# Nanobody substitutions against plasmid stabilization protein

The target was plasmid stabilization protein.

Target sequence: MSLTYQLTLNRDAIKFVAKQERAVQERIRKSLLGLTVRPPVGDIRPMKGYDKRFRLRVGSYRILFEINHQEQVIYILAIDNRGDIY

Starting nanobody, numbered sequentially along its chain: EVQLLESGGGEVQPGGSLRLSCAASGFTVGSSTMSWYRQAPGKQREWVSTIFSDGETRYAESVKGRFTISRDNAKNTLYLQMSSLRAEDTAVYYCAKAVYYQDSDTEYLDLTFYWGQGTLVTVKP

Computed backbone of the complex, before any changes:
Amino acid sequence: MSLTYQLTLNRDAIKFVAKQERAVQERIRKSLLGLTVRPPVGDIRPMKGYDKRFRLRVGSYRILFEINHQEQVIYILAIDNRGDIY
Amino acid sequence: EVQLLESGGGEVQPGGSLRLSCAASGFTVGSSTMSWYRQAPGKQREWVSTIFSDGETRYAESVKGRFTISRDNAKNTLYLQMSSLRAEDTAVYYCAKAVYYQDSDTEYLDLTFYWGQGTLVTVKP
């Protein structure tokens, strides 16, 4: 019996968060907790061209994630800063 | 050892109020992300409210304006003030501590929870 959605960060996302100042780390962690609740909290947009991928905007940061509703798992695939495009 | 003990549940009429308490030991409530969840009979446990270590609060839409999460750091206790109660608020209410856990074998970081045993709130029909 699942009580909440499980949230898992991959290695690249963990490394990205670890490089940020503590205030940014906390802001990201708060936003990630919002993905585990129903209805989810945050500025969530689907990714064009992908069926189960979404992005969460946190200020200038973007969090790419996938949702598996059957397993109730959220996979954090990447986190980057919007200004890092190219 | 992390321990969470909820209290303050009971029967109340529609429109009434209750204050739930969660006494914590083994960690400091004021430096933790703490939440309330609830589980109605036959349903999955659902999120109610969170207070973050910096004091920011968030609420499920179904309880906004009616419930207030708070804490008393001197007593190491989390609270949920419930008002304007409705029949659909009937549930077992759980205190929860959010923890990020990294499994050394998988290089993943998982968000998990420590849970209390729950306290029953019944709003009469």
């Amino acid at each position: 019996m699942s009580l909440t959605y499980q949230l898992t960060l991959n290695r690249d996302a963990i490394k990205f968060v670890a490089k940020q100042e503590r205030a940014v780390q906390e802001r990201i962690r708060k936003s990630l907790l919002g993905l585990t609740v129903r209805p989810p909290v945050g500025d969530i947009r689907p990714m064009k061209g992908y069926d189960k991928r979404f992005r969460l905007r946190v200020g200038s940061y973007r969090i790419l994630f996938e949702i598996n509703h059957q397993e109730q798992v959220i996979y954090i695939l990447a986190i980057d800063n919007r200004g890092d495009i190219y | 050892e992390v321990q969470l003990l909820e209290s303050g549940g009971g029967e109340v009429q529609p429109g009434g109020s209750l204050r739930l308490s969660c006494a914590a030991s083994g960690f400091t409530v004021g430096s933790s992300t703490m939440s309330w969840y609830r589980q109605a009979p036959g349903k999955q446990r659902e999120w109610v409210s969170t207070i973050f270590s910096d004091g920011e609060t968030r609420y499920a839409e179904s309880v906004k304006g009616r419930f207030t999460i708070s804490r008393d750091n001197a007593k190491n206790t989390l609270y949920l003030q419930m008002s304007s109660l409705r029949a659909e608020d009937t549930a077992v209410y759980y205190c929860a501590k959010a923890v990020y856990y990294q499994d050394s074998d998988t290089e993943y970081l998982d968000l998990t929870f420590y849970w209390g045993q729950g306290t029953l709130v019944t709003v009469k029909p």

All structures and binding outcomes here were computed predictions, and none was measured in an experiment.

## Trial 1: Y100W+L109M

Both substitutions lay in the binder's CDR3 loop. Tyr100 packed against target Arg29 and hydrogen-bonded to its backbone, while Leu109 touched target Leu9 and Ile14 and paired backbones with Leu9.

The variant was predicted to perform better than the starting design and became the template for further substitutions. Trp100 lost the hydrogen bond but reached target Leu7, Leu9 and Leu32 as well as Arg29. Met109 kept the backbone pairing and the Ile14 contact. Covering leucines with a larger ring plausibly helped, although this trial alone could not divide the credit.

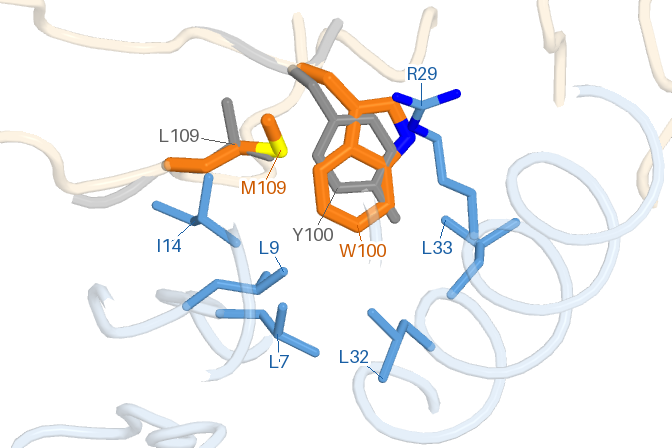
Y100W+L109M, with old side chains in gray, new ones in orange, and target Leu7, Leu9, Ile14, Arg29, Leu32 and Leu33 in blue. In every panel, a dashed line is a polar contact in that particular model; some don't hold up in repeat predictions, and the text doesn't count them.

## Trial 2: F52M+L111D

Binder Phe52, in CDR2, rested on Lys30 and Leu33 of a target helix. Leu111, in CDR3, packed against target Leu7 and Leu33 and shared a backbone hydrogen bond with Leu7.

Set against the template, the variant's predicted binding was far inferior, and both substitutions were dropped. Neither new residue could be placed reliably. Burying a charged aspartate among leucines was probably costly, but losing the aromatic ring may also have mattered.

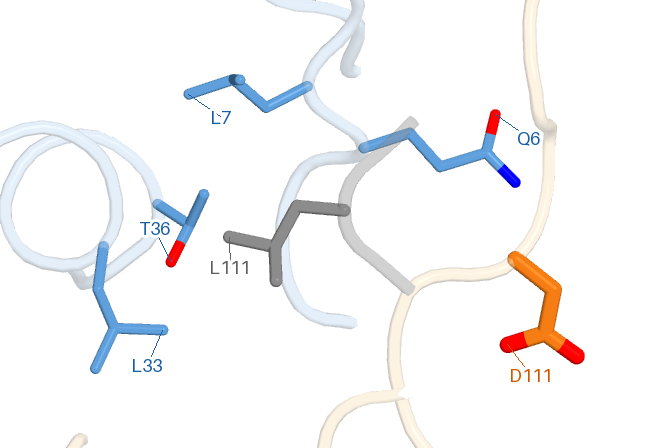
L111D, laid onto the template's pose, with target Gln6, Leu7, Leu33 and Thr36.

## Trial 3: D110I

Asp110, in CDR3, formed a hydrogen bond with Thr8 on a target strand.

If tested, D110I would be expected to come out ahead of the template, and it was carried forward. Ile110 packed against target Gln6 instead, and binder Phe113 picked up contact with target Thr4. Isoleucine's branched side chain favors an extended backbone, which may have suited a position flanked by residues paired with the target strand.

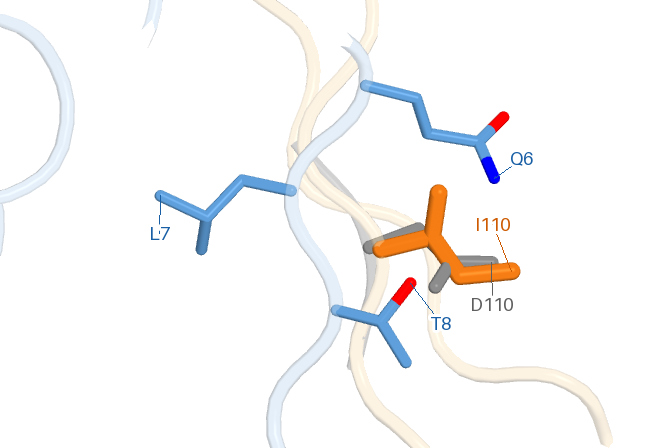
D110I beside target Gln6, Leu7 and Thr8.

## Trial 4: E107G

Glu107, also in CDR3, made a salt bridge with Arg11 in a target helix.

With E107G, the binder ranked above the template in predicted binding and replaced it. Gly107 only grazed target Arg11 and Ile14, so the contacts did not explain the gain. Exposed salt bridges often contribute little, and glycine may have let the loop bend more comfortably.

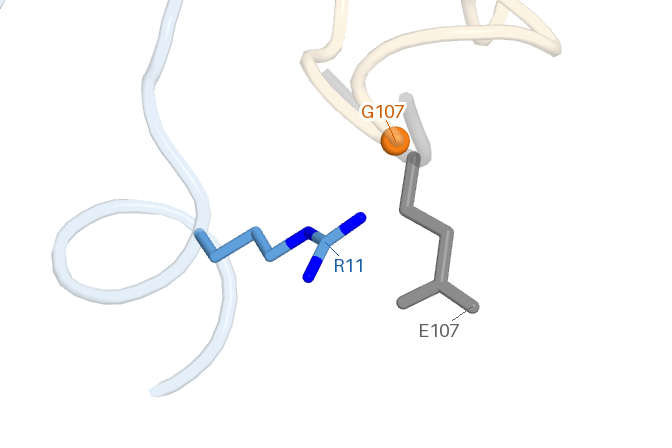
E107G beside target Arg11.

## Trial 5: M109L

Binder Met109 touched target Ile14 and hydrogen-bonded to Leu9, backbone to backbone. This substitution restored the starting residue.

The variant was predicted to perform on par with the template, so methionine stayed. Leu109 kept both interactions and added packing against target Leu9. Either hydrophobic side chain seemed adequate, which suggested that Trp100 had supplied the gain in the first trial.

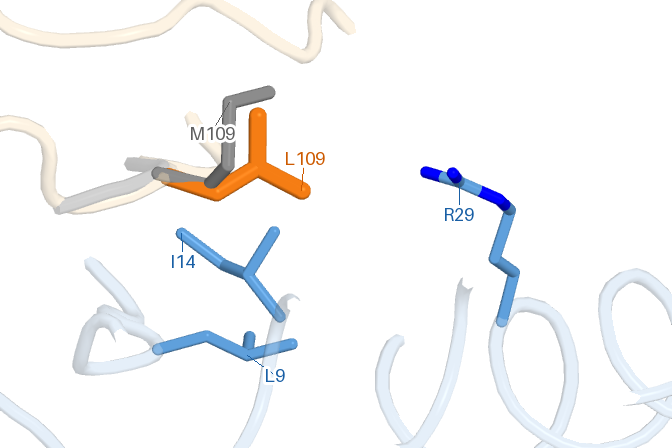
M109L with target Leu9, Ile14 and Arg29.

## Trial 6: Q102R

Gln102, in CDR3, made only light contact with target Ile14.

The variant's computed binding was about the same as the template's, and Gln102 was retained. Arg102 likewise just brushed Ile14. The position probably lay far enough toward the edge of the interface to accept a longer, charged side chain.

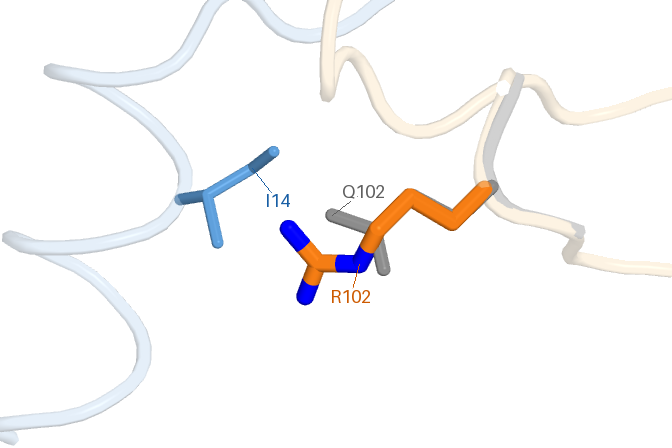
Q102R near target Ile14.

## Trial 7: Y101M+Y108L

Two CDR3 tyrosines changed together. Tyr101 skimmed target Gln6, whereas Tyr108 lay across target Leu9, Asn10 and Arg11.

In a test, this variant would be expected to fall far behind the template, so it was set aside. Met101 had no consistent target contact, Leu108 retained only Asn10, and binder Phe113 lost its contact with target Thr36. Leucine probably could not cover the surface spanned by a flat ring, although Tyr101 might also have supported the loop's shape.

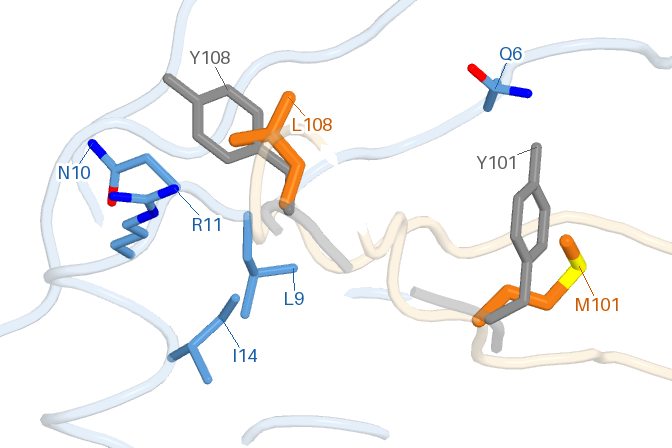
Y101M+Y108L with target Gln6, Leu9, Asn10, Arg11 and Ile14.

## Trial 8: D54K+Y101A

Asp54, in CDR2, formed a salt bridge with target Lys30, and binder Tyr101 lightly touched target Gln6.

With both substitutions, the binder was predicted to rank far below the template, which was kept. No dependable bound arrangement emerged. Placing a lysine near Lys30 could have turned attraction into repulsion, but that effect could not be separated here from removal of the Tyr101 ring.

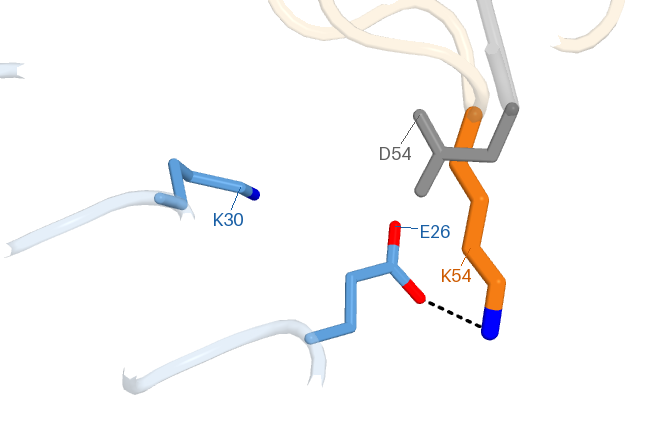
D54K with target Glu26 and Lys30.

## Trial 9: F52N+F113Y

Binder Phe52 packed against target Lys30 and Leu33, while Phe113, in CDR3, contacted target Thr4, Leu33 and Thr36.

The variant performed far worse than the template in the prediction and was not kept. Its placement was too uncertain to assign contacts. Both substitutions added polarity around Leu33, which probably favored nonpolar partners, but neither could be blamed individually.

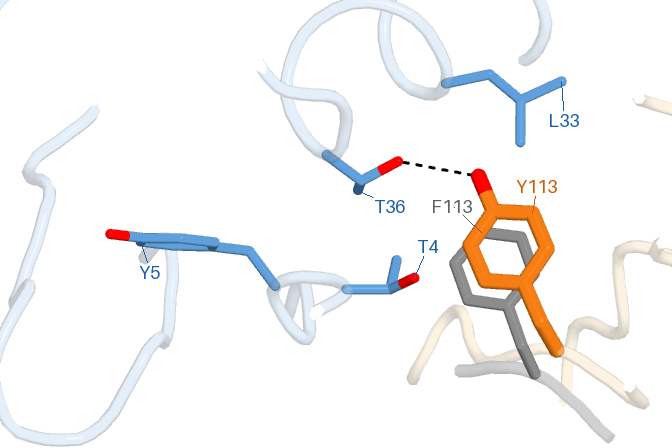
F113Y with target Thr4, Tyr5, Leu33 and Thr36.

## Trial 10: M109S

Serine replaced binder Met109, which paired with the backbone of target Leu9 and leaned on Ile14.

Compared with the template, the variant's modelled binding was inferior, and Met109 remained. Ser109 preserved the backbone bond and still touched Ile14. A small polar side chain presumably buried less of that hydrophobic surface than either methionine or leucine, even with the contact intact.

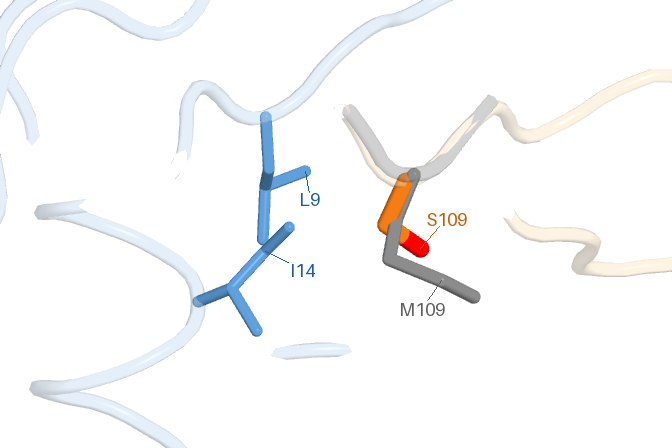
M109S with target Leu9 and Ile14.

## Trial 11: L111F

Binder Leu111 sat against target Leu7 and Leu33, bridging a strand and a helix, with a backbone hydrogen bond to Leu7.

If tested, L111F would be expected to trail the template by a wide margin, so leucine stayed. Phe111 kept those interactions and reached target Thr36, which binder Phe113 no longer touched. Binder Arg58 and Tyr108 gained packing against target Lys30 and Thr8, respectively. Despite these added contacts, the larger ring may have crowded a site that leucine already filled.

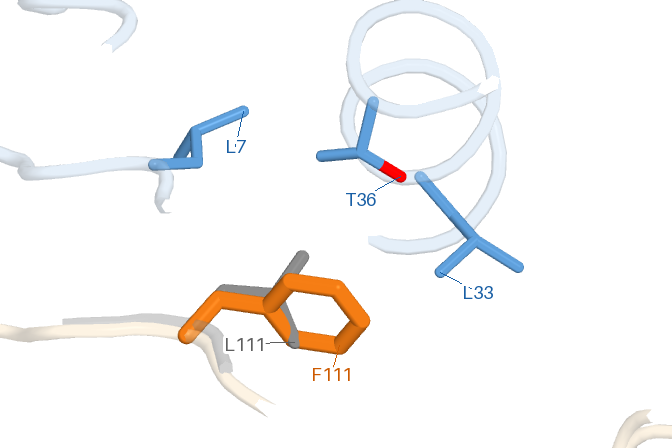
L111F with target Leu7, Leu33 and Thr36.

## Trial 12: E56Y

Glu56, in CDR2, joined binder Asp54 in forming salt bridges with target Lys30.

With E56Y, the binder ranked far below the template in predicted binding, and the substitution was discarded. Tyr56 made only glancing contact with Lys30. A neutral ring apparently could not replace the carboxylate's attraction to the positive lysine.

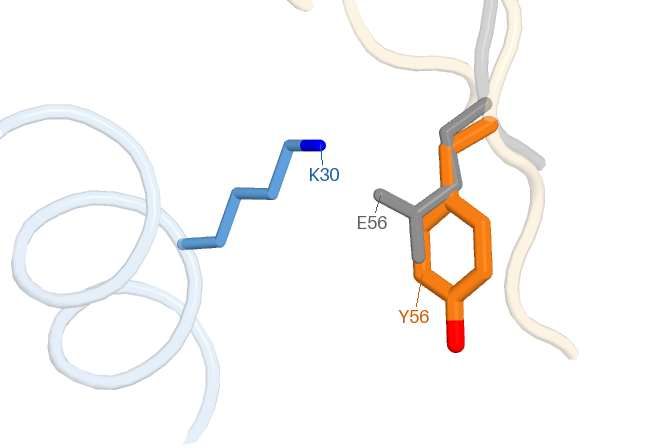
E56Y beside target Lys30.

## Trial 13: T33Y+R58Y

The binder's Thr33, in CDR1, scarcely touched the target's Leu33. Arg58, in CDR2, had similarly slight contact with target Lys30.

The variant was predicted to perform far worse than the template and was dropped. Tyr33 packed against target Leu33 and Tyr58 against target Val41, while binder Phe113 lost contact with target Thr4. The added bulk may have shifted how the binder sat, with either substitution or both responsible.

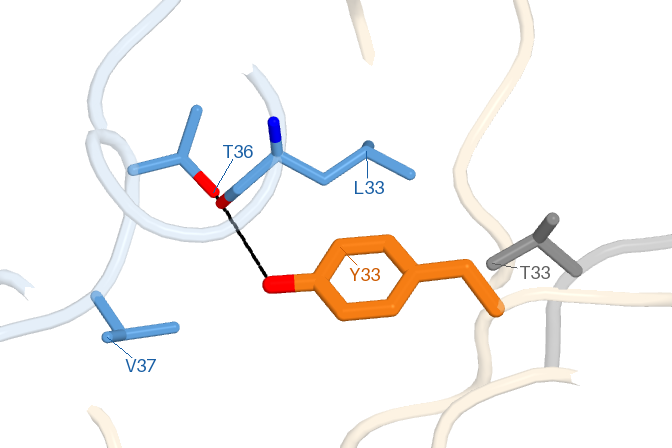
T33Y with target Leu33, Thr36 and Val37.

## Trial 14: A98L

Ala98, near the start of CDR3, just reached target Leu33.

Set beside the template, the variant's computed binding was far inferior, so alanine was retained. Leu98 packed against Leu33, but binder Phe113 lost both Leu33 and Thr36 of the target. Binder Arg58 gained packing with target Lys30, as did Tyr108 with target Thr8. The larger side chain seemed to make its contact by displacing Phe113.

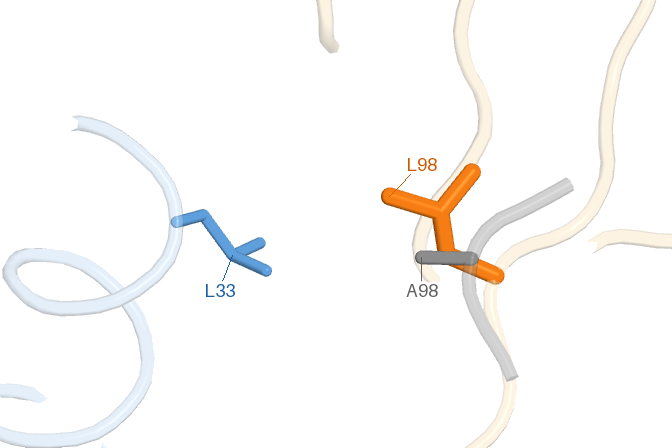
A98L beside target Leu33.

## Trial 15: R58Y

Binder Arg58, which brushed target Lys30, was now changed alone.

In a test, R58Y would be expected to finish far behind the template, and it was not adopted. Tyr58 found no lasting contact with the target. This substitution could therefore have accounted for the result of T33Y+R58Y, leaving the effect of T33Y unknown. Arginine's slight contact did not explain so large a loss, though it may have helped organize the nearby acidic residues of CDR2.

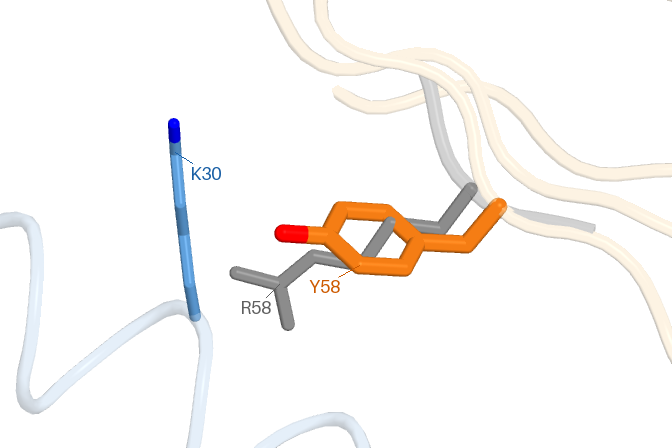
R58Y near target Lys30.

## Trial 16: D54K

Binder Asp54, a salt-bridge partner of target Lys30, had its charge reversed with no accompanying substitution.

With D54K, the binder was predicted to rank far below the template, which stayed unchanged. Lys54 formed a salt bridge with target Glu26 instead. That pairing apparently did not repay the loss of an acid beside Lys30, and the reversal alone could have explained the result of D54K+Y101A.

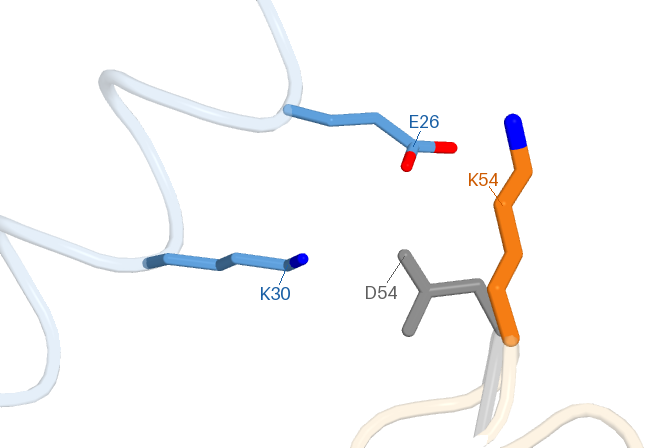
D54K with target Glu26 and Lys30.

## The final design and what the target favored

The best design carried Y100W+E107G+L109M+D110I. It was predicted to bind far better than the start, with moderate confidence in its modelled interface.

Final sequence: EVQLLESGGGEVQPGGSLRLSCAASGFTVGSSTMSWYRQAPGKQREWVSTIFSDGETRYAESVKGRFTISRDNAKNTLYLQMSSLRAEDTAVYYCAKAVWYQDSDTGYMILTFYWGQGTLVTVKP

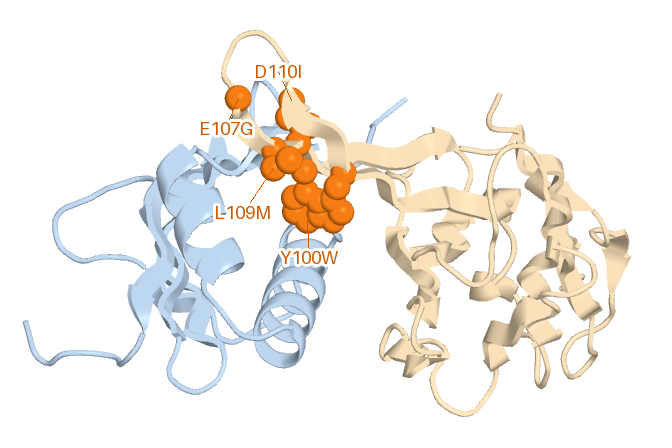
The final complex, with the target in pale blue, the binder in pale orange, and side chains that differ from the start as orange spheres.

The predictions favored a CDR3 that paired with the target strand through the backbones of positions 109 and 111 and covered the neighboring hydrophobic surface. That meant tryptophan at 100 against target Leu7, Leu9 and Leu32, methionine or leucine at 109, isoleucine at 110 and leucine at 111. Glycine was preferred to glutamate at 107, while 102 accepted glutamine or arginine.

In CDR2, they favored the acidic Asp54 and Glu56 facing target Lys30, with arginine kept at 58. The binder's aromatic Phe52, Tyr108 and Phe113 also appeared worth keeping, although each was changed only alongside another residue. Framework Tyr37 and Trp115 packed against target Thr4, and Trp47 against target Val37 and Val41, but none was varied.

The predictions disfavored removing the acids near target Lys30, placing serine at 109, and probably adding polarity around target Leu33. They also disfavored extra bulk at 98 or 111, where new contacts came with a loss of Phe113 packing.